The target is peptidoglycan-recognition protein 1 from Holotrichia diomphalia: TRSGPDLCPTIISKRDWGGNAALRVGYTSKPLERVVIHHTVTPECANEARCSSRMVSMQNYHMDELGYDDISYNFVIGGDGRVYEGVGWHKKGSHSPGWDSQSIGIAFIGDFTNKLPSREMLDAAKDLIVCAIELGELTRGYKLLGARNVKATKSPGDKLYREIQNWEGFTRRP

The starting binder is a nanobody, numbered sequentially along its chain: DVQLVESGGGLVQAGGSLRLSCAASGFTFSTYAMYWGRQAPGKGREWVSGISAFTGRTAYASSVKGRFTISRDNAKNTLYLQMNNLKPEDTALYYCARLDVGYGGYSSNFYWGQGTQVTVSS

Structure prediction before any mutation:
């Protein structure tokens, strides 16, 4: 029920980055109460063409090798500072077993164990979260978690994990 | 308590300029997208402009695009609207706003300031 100007970051659609359709779609009820931050531990990308290629490779791996119905994340942040649609809004990801139907999964392309994503990447993710609230996709009192808080993983990497601890809504308790 | 206090309105000749300010308090200004709206006499409230919290993305109503510029200073918790080439049809009470997306399924509403009057004479 948003009536103001559209301030959401531009989201590169699945079609625009060359993604395949999902095999099956699970839906979620909005608003969701959680955001889970991941990193992909894949090579970085610095422009739309390279980030689109990374998205295609990631989707193929998730579907062909891991047996998922689609790419695992709701949204992915490229090193070019753009937001790439994964499964998108209202749809269940495959990023955090037991939490997929109750969260938005956002992944940063790269390995952020020993370095931070760029300011552009961090700001894009934060504006995406603000946009999610404004669209009614996410509650204002949401919980922000790293993947390590909801499964046995080091994701989103130590440096990014330390960074997100300073973000609004951060909690270790899902 | 959330407070939004607008200032900088006044009487100006057509073709003139004004700069509106909105002082924000009672919330973490830097984490909210911020908006300007206006209401002309006898008309409903309409959106004028918005600016995102982090990347600084802006949007404008078609009627003001190219003439108005929204900006923010997070260090001062202040939102601005630079209005150039003003026209009599810009005469309105101007409000700043923050979206108030309710918890638990409440309808979306805005927190509005008291407004500042802009009057453009021909």
């Amino acid at each position: 029920t948003r009536s103001g100007p559209d301030l959401c970051p531009t989201i590169i659609s699945k079609r625009d980055w060359g993604g395949n359709a999902a095999l099956r779609v699970g839906y979620t009820s909005k608003p969701l109460e959680r955001v889970v931050i991941h990193h992909t531990v894949t090579p970085e990308c610095a422009n739309e063409a390279r980030c689109s290629s990374r998205m295609v490779s990631m989707q193929n791996y998730h579907m062909d090798e891991l047996g998922y119905d689609d790419i695992s994340y709701n949204f992915v942040i490229g090193g070019d500072g753009r937001v790439y649609e994964g499964v998108g809004w209202h749809k269940k990801g495959s990023h955090s077993p037991g939490w997929d139907s109750q969260s938005i999964g956002i992944a940063f392309i790269g390995d952020f164990t020993n370095k931070l994503p760029s300011r552009e990447m961090l700001d894009a993710a934060k504006d995406l979260i603000v946009c999610a609230i404004e669209l009614g996709e996410l509650t204002r009192g949401y919980k922000l978690l790293g993947a390590r808080n909801v499964k046995a993983t080091k994701s989103p990497g130590d440096k990014l994990y330390r960074e997100i601890q300073n973000w609004e809504g951060f909690t270790r308790r899902p | 308590d959330v407070q939004l206090v607008e200032s900088g309105g006044g009487l100006v000749q057509a073709g003139g300029s004004l700069r509106l300010s909105c002082a924000a308090s009672g919330f973490t200004f830097s984490t909210y997208a911020m908006y300007w709206g206006r209401q002309a006499p006898g008309k409903g409230r309409e959106w004028v402009s918005g600016i995102s919290a982090f990347t600084g993305r802006t949007a404008y109503a078609s009627s003001v695009k190219g003439r108005f510029t929204i900006s923010r200073d997070n260090a001062k918790n202040t939102l601005y609207l630079q209005m150039n080439n003003l026209k009599p049809e810009d005469t309105a009470l101007y409000y700043c706003a923050r979206l108030d997306v309710g918890y638990g399924g409440y309808s979306s509403n805005f927190y509005w300031g008291q407004g500042t009057q802009v009057t453009v004479s021909s």

All structures and binding effects described here are computed predictions, not measurements.

In the binder, R57 of CDR2 lies against target L7 and hydrogen-bonds to the C8 backbone, while in CDR3, V101 meets target I133 and E134 and S108 grazes target T1. How does R57->Y + V101->L + S108->Q affect the bound state?

Prediction: It is destabilised, and the starting design remains the incumbent. Y57 touches target L7 and C8 without the hydrogen bond, L101 shifts to target R140, and binder F54 loses target V130. These losses may outweigh new hydrogen bonds, including those from Q108 to target S3 and I133.

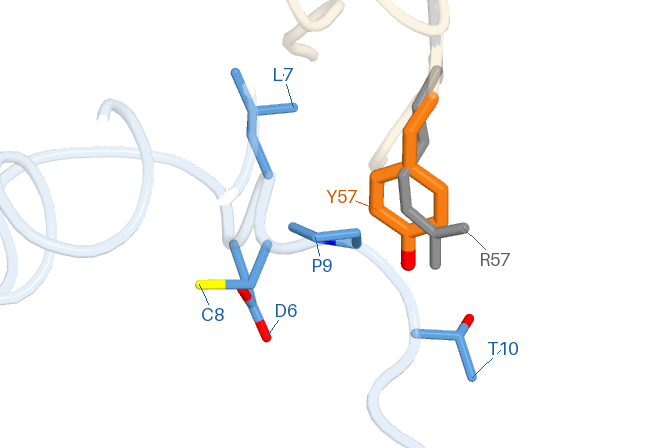
R57->Y beside target D6 through T10, with the old side chain gray, the new one orange and target residues blue. Only one of the repeated predictions is pictured each time, with dashes for its possible hydrogen bonds; the text goes by what most predictions agree on, which may be fewer bonds.

In CDR3, binder L99 and V101 both rest on target I133 and E134, and Y103 brushes target R140. I need a binder at least as good as the incumbent. Does L99->F + V101->A + Y103->E clear that bar?

Prediction: Yes, by a wide margin, and it becomes the incumbent. F99 keeps both contacts, A101 only skims the target, E103 has no stable partner, and binder Y35 gains packing against target E134. A larger ring with a smaller neighbour may fit this helix better, though no replacement can be credited alone.

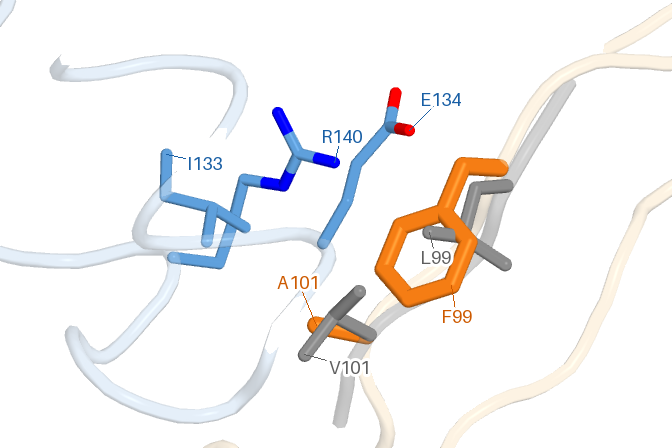
L99->F + V101->A near target I133, E134 and R140.

In CDR2, binder G50 grazes target P5 and L7, S52 hydrogen-bonds to target D127, and F54 lies across target D123, K126, D127 and V130. Should I worry about G50->Y + S52->Y + F54->S, or welcome it?

Prediction: Worry, since binding is expected to worsen greatly. The mutant cannot be placed reliably on the target. Removing the ring that covers the helix while enlarging two small residues plausibly spoils the fit.

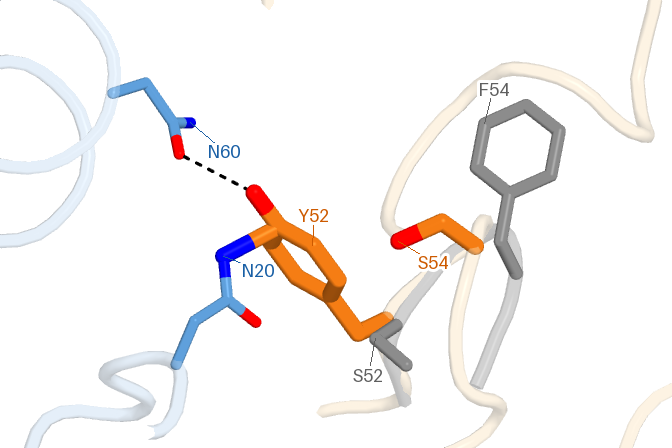
F54->S + S52->Y near target N20 and N60, with the incumbent overlaid on the mutant's pose.

Binder Y32 in CDR1 leans on target R140, while G56 and G105 lightly touch target D127 and G136, respectively. Would Y32->E + G56->R + G105->I count as affinity-maturing?

Prediction: No, modelled affinity erodes sharply. No trustworthy pose emerges, so contacts cannot explain why. The glycines may permit loop shapes that larger residues resist.

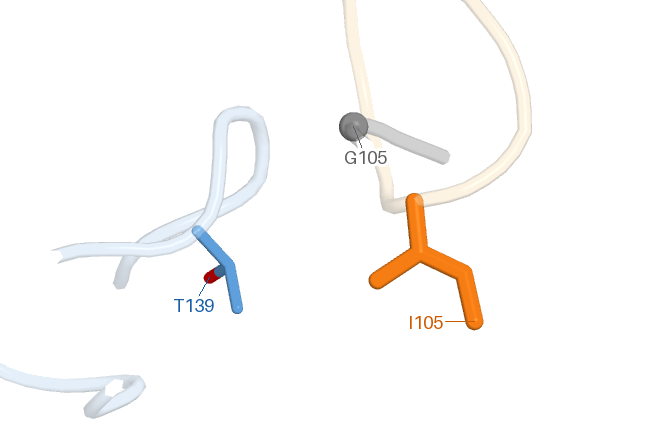
G105->I near target T139, with the incumbent overlaid on the mutant's pose.

Binder S52 hydrogen-bonds to target D127, flanked by I51, which grazes target L7, and A53, which grazes target D127 and V130. Does I51->Y + S52->H + A53->L make the nanobody bind better?

Prediction: No, computed binding is far worse, and the placement is uncertain. Three consecutive larger side chains probably crowd CDR2 where it approaches the helix.

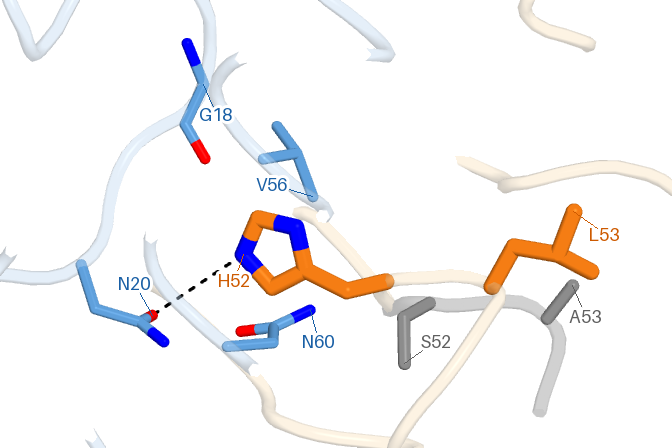
S52->H + A53->L near target G18, N20, V56 and N60, with the incumbent overlaid on the mutant's pose.

Binder Y35 contacts target P5 and L7 and hydrogen-bonds to E134. F54 covers the target helix around D127, and F99 meets target I133 and E134. Does Y35->I + F54->R + F99->Y favour binding or disfavour it?

Prediction: It strongly disfavours it, leaving no dependable pose. Losing the aromatic rings at binder positions 35 and 54 together is a likely cause.

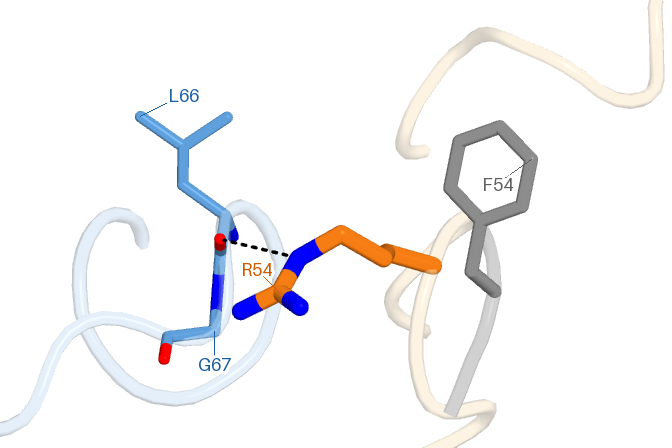
F54->R near target L66 and G67, with the incumbent overlaid on the mutant's pose.

Binder S30 has no regular partner, A33 just reaches target L7, V130 and E134, and T55 touches target D123 and hydrogen-bonds to D127. What does S30->G + A33->N + T55->S do to the bound state?

Prediction: It is stabilised, and this mutant is carried forward. N33 settles against target L7 and hydrogen-bonds to E134. S55 keeps the bonds to target D127 with less packing, and G30 stays uninvolved. An amide donating to a carboxylate may help, but its contribution is not isolated.

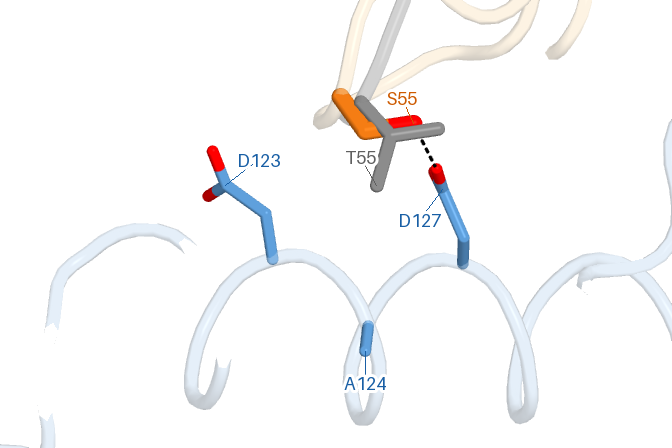
T55->S beside target D123, A124 and D127.

Binder T31 hydrogen-bonds to target E168, S52 does so to target D127, and F110 skims target R2 through G4. Is T31->Y + S52->N + F110->W at least as good as the incumbent?

Prediction: No, it falls short. Y31 and N52 touch their old partners without hydrogen-bonding to them, N52 bonding to the target L7 backbone instead. W110 rests on target R2 and G4. Binder F54 also loses packing against target D127, so a loosened hold on that aspartate may outweigh new backbone bonds elsewhere.

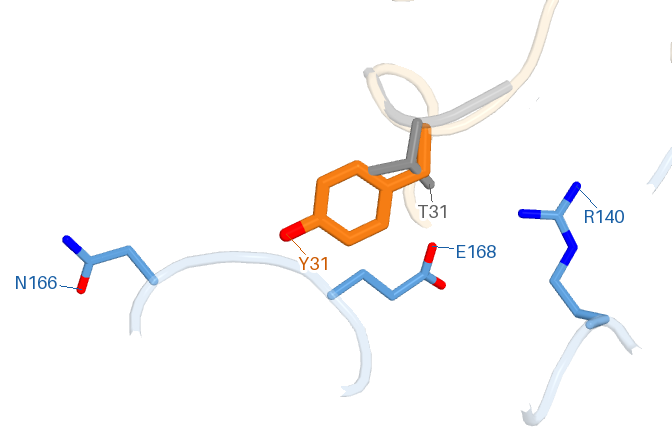
T31->Y beside target R140, N166 and E168.

Binder T31 and N33 hydrogen-bond to target E168 and E134, respectively, and F99 sits against target I133 and E134. Is T31->D + N33->A + F99->Y grounds for concern or for hope?

Prediction: Concern, as binding is predicted to worsen. D31 puts negative charge near target E168, A33 gives up its hydrogen bond, and Y99 trades target I133 for a bond to the E134 backbone. Binder Y32 and Y35 lose packing too, so the cost may be cumulative.

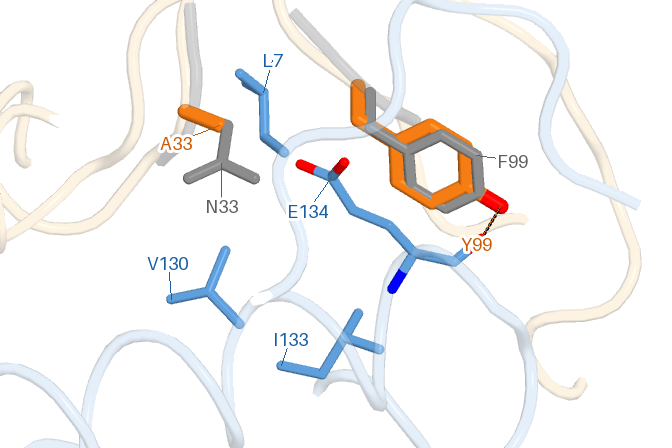
N33->A + F99->Y among target L7, V130, I133 and E134.

Binder M34 grazes target L7, S55 hydrogen-bonds to target D127 through both side chain and backbone, and S107 bonds to the target T1 backbone. Would M34->I + S55->Y + S107->I mature affinity?

Prediction: No, expected affinity erodes. Y55 reaches target D123 but keeps only the backbone bond to D127, I107 loses its bond, and I34 makes no lasting contact. A short hydroxyl side chain at 55 seems better placed for the aspartate.

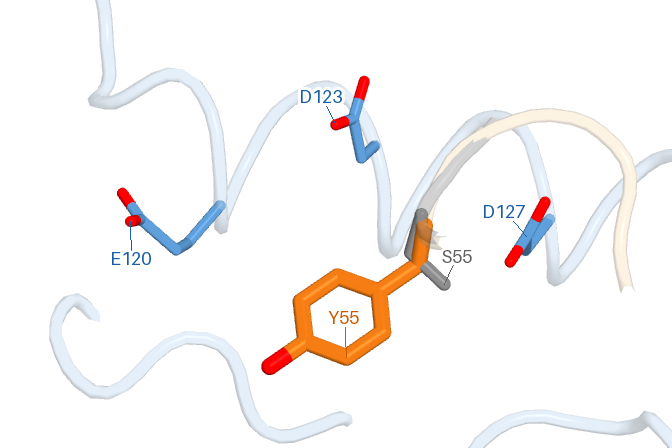
S55->Y beside target E120, D123 and D127.

Binder T31 hydrogen-bonds to target E168, N33 engages target L7 and E134, and F54 spans the target helix from D123 to V130. Does T31->L + N33->A + F54->Y improve binding?

Prediction: No, modelled binding stays about the same, and the incumbent is kept. Y54 preserves the ring's contacts, L31 leans on target E168, and A33 makes only glancing contact. The hydrogen bonds from 31 and 33 appear either dispensable or compensated here.

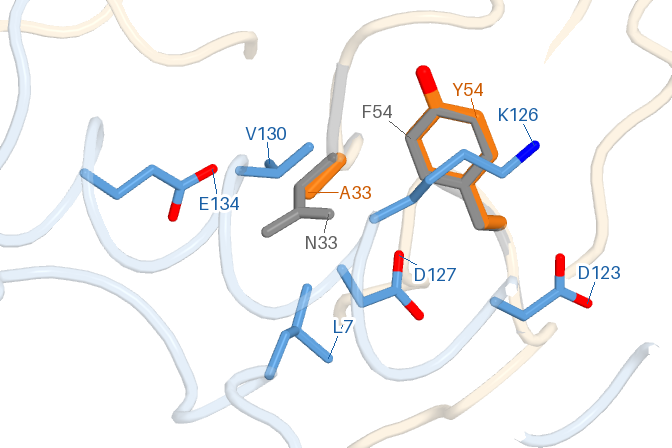
F54->Y + N33->A among target L7, D123, K126, D127, V130 and E134.

Binder N33 hydrogen-bonds to target E134, R57 bonds to the target C8 backbone, and A59 brushes target P5 through L7. Is binding favoured or disfavoured by N33->I + R57->E + A59->M?

Prediction: It is heavily disfavoured. I33 adds packing against target V130 and M59 against target P5 through L7, but the hydrogen bonds from binder positions 33, 52 and 57 vanish. Extra hydrophobic contact apparently cannot replace them, and E57 may suit this acidic neighbourhood poorly.

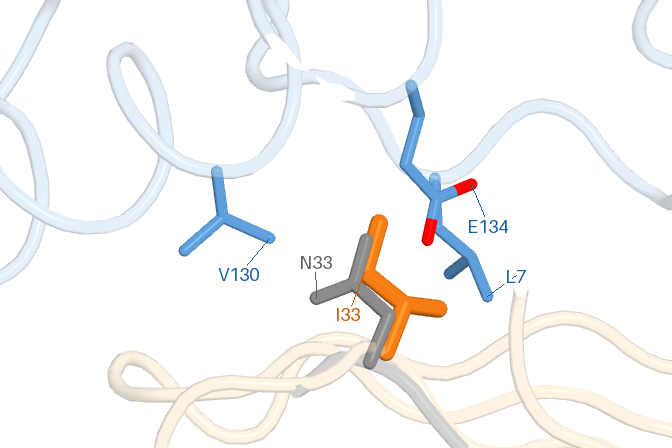
N33->I among target L7, V130 and E134.

Binder N33 contacts target L7 and E134, I51 skims target L7, and Y106 has no consistent partner. How would you characterise the impact of N33->Q + I51->L + Y106->H on the bound state?

Prediction: It is destabilised. Yet Q33 keeps the hydrogen bond to target E134 and adds V130, L51 still skims target L7, and H106 reaches target P31. The contacts do not explain the decline.

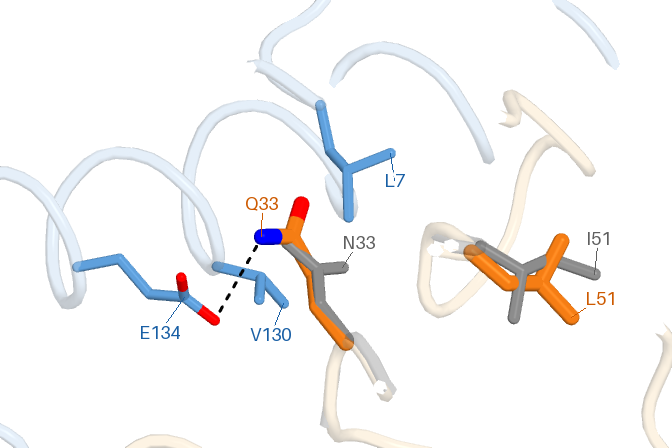
N33->Q + I51->L near target L7, V130 and E134.

Binder T31 hydrogen-bonds to target E168, while G102 and Y106 in CDR3 make no lasting contact. Does T31->N + G102->S + Y106->R meet the standard set by the incumbent?

Prediction: Yes, and it slightly surpasses it, becoming the new incumbent. N31 only brushes target V130, R140 and E168, and neither S102 nor R106 finds a steady partner. No new contact accounts for the small gain.

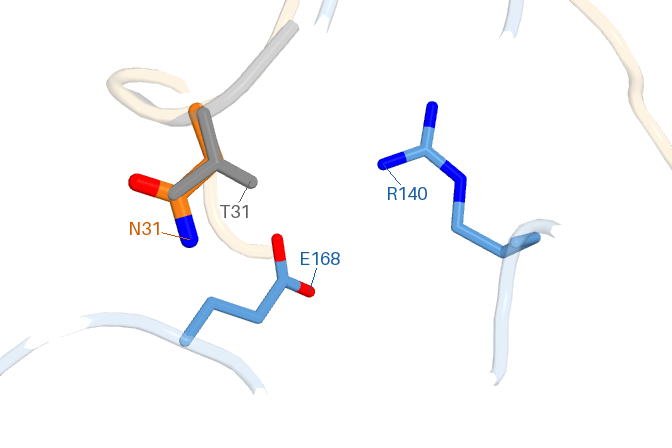
T31->N beside target R140 and E168.

Binder G50 lies near target P5 and L7, S52 hydrogen-bonds to target D127, and F54 covers the surrounding helix. Should G50->K + S52->Y + F54->E worry me or encourage me?

Prediction: It should worry you, as computed binding is far worse and no reliable pose is found. As before, crowding the small CDR2 positions while removing the ring is a plausible cause, and E54 could also repel the target's aspartates.

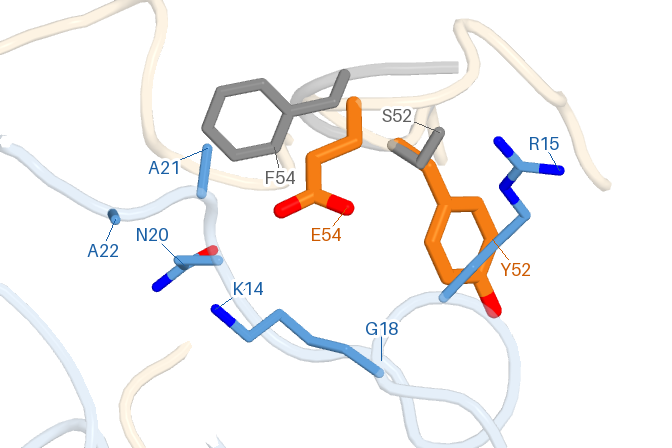
F54->E + S52->Y near target K14, R15, G18 and N20, with the incumbent overlaid on the mutant's pose.

Binder Y32 rests on target R140, F54 contacts target D123, K126, D127 and V130, and G104 has no regular partner. Is Y32->E + F54->W + G104->I an affinity-maturing change?

Prediction: No, predicted affinity slips slightly. E32 forms a salt bridge with target R140, but binder A101 loses its packing there. W54 retains the helix contacts except target V130, and I104 stays free. The lost packing may just outweigh the polar gains.

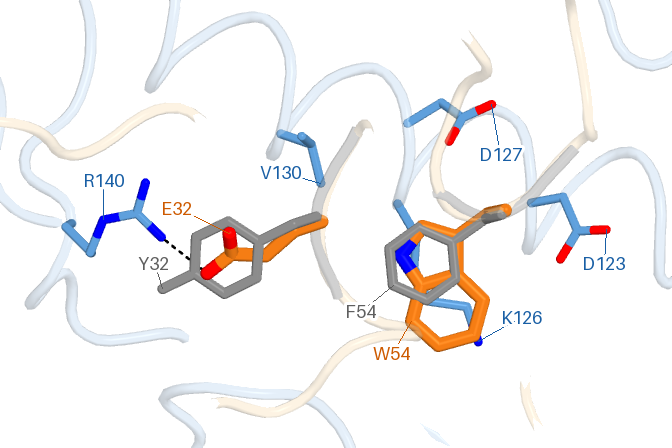
F54->W + Y32->E near target D123, K126, D127, V130 and R140.

Binder I51 grazes target L7, F99 meets target I133 and E134, and the S107 backbone hydrogen-bonds to target S3. Does I51->V + F99->N + S107->Q give tighter binding?

Prediction: No, expected binding is roughly unchanged, and the incumbent stays. V51 still grazes target L7, and Q107 loses the bond. N99 keeps target E134 and hydrogen-bonds to R140, while binder N31 bonds to target E168. Polar contacts may compensate for the missing ring.

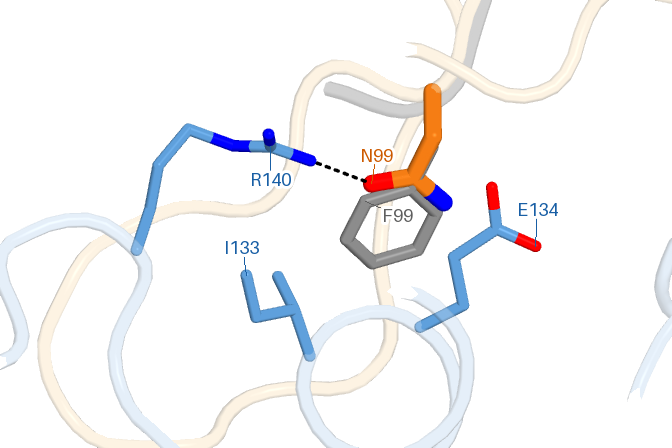
F99->N beside target I133, E134 and R140.

Binder N31 lightly touches target V130, R140 and E168, while S102 and G104 have no steady partners. Does N31->D + S102->D + G104->D favour binding or disfavour it?

Prediction: Neither, it seems, so the incumbent is retained. D31 sits near the like-charged target E168, D102 and D104 stay unengaged, and binder Y32 gains a hydrogen bond to target R140. These positions are probably peripheral enough to tolerate charge.

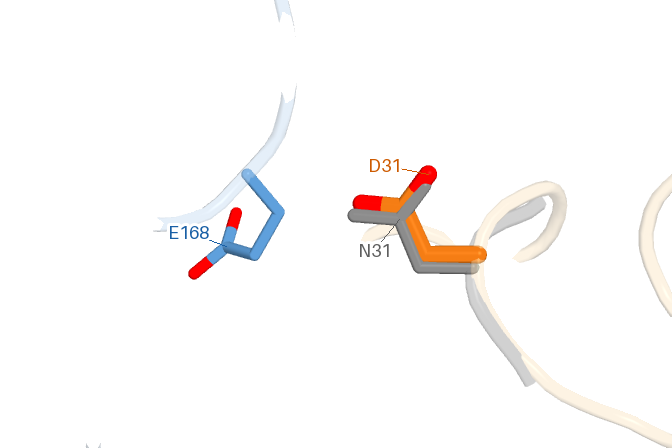
N31->D beside target E168.

The best design overall carries S30->G + T31->N + A33->N + T55->S + L99->F + V101->A + G102->S + Y103->E + Y106->R. It is predicted to bind far better than the starting nanobody, with a confidently modelled interface.

Its sequence is: DVQLVESGGGLVQAGGSLRLSCAASGFTFGNYNMYWGRQAPGKGREWVSGISAFSGRTAYASSVKGRFTISRDNAKNTLYLQMNNLKPEDTALYYCARFDASEGGRSSNFYWGQGTQVTVSS

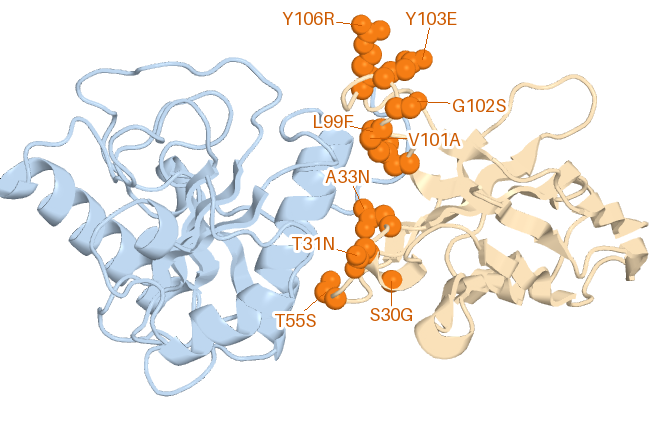
The final complex, with the target pale blue, the binder pale orange and side chains that differ from the start as orange spheres.

The predictions favour a binder that holds the target's helical surface from D123 to E134 together with its loop from S3 to P9. Around target D127, they favour small hydrogen-bonding side chains at binder positions 52 and 55 and an aromatic ring at 54, where phenylalanine or tyrosine also reaches target V130. Around target E134, the preferred set is binder Y35, N33 and F99, with a small A101 nearby, although mutants containing A33 or N99 can hold level. Binder W47, R57, A59 and S107 line the target loop, with R57 hydrogen-bonding to its backbone, and binder Y32 and A101 rest against target R140.

Binder positions 31, 102 and 104 appear more forgiving. The combinations to avoid are those that put bulk into positions 50 to 53, remove the ring at 54, or exchange the hydrogen bonds to target D127 and C8 for extra packing. Because every mutant changes several residues, these preferences are inferences from groups of replacements.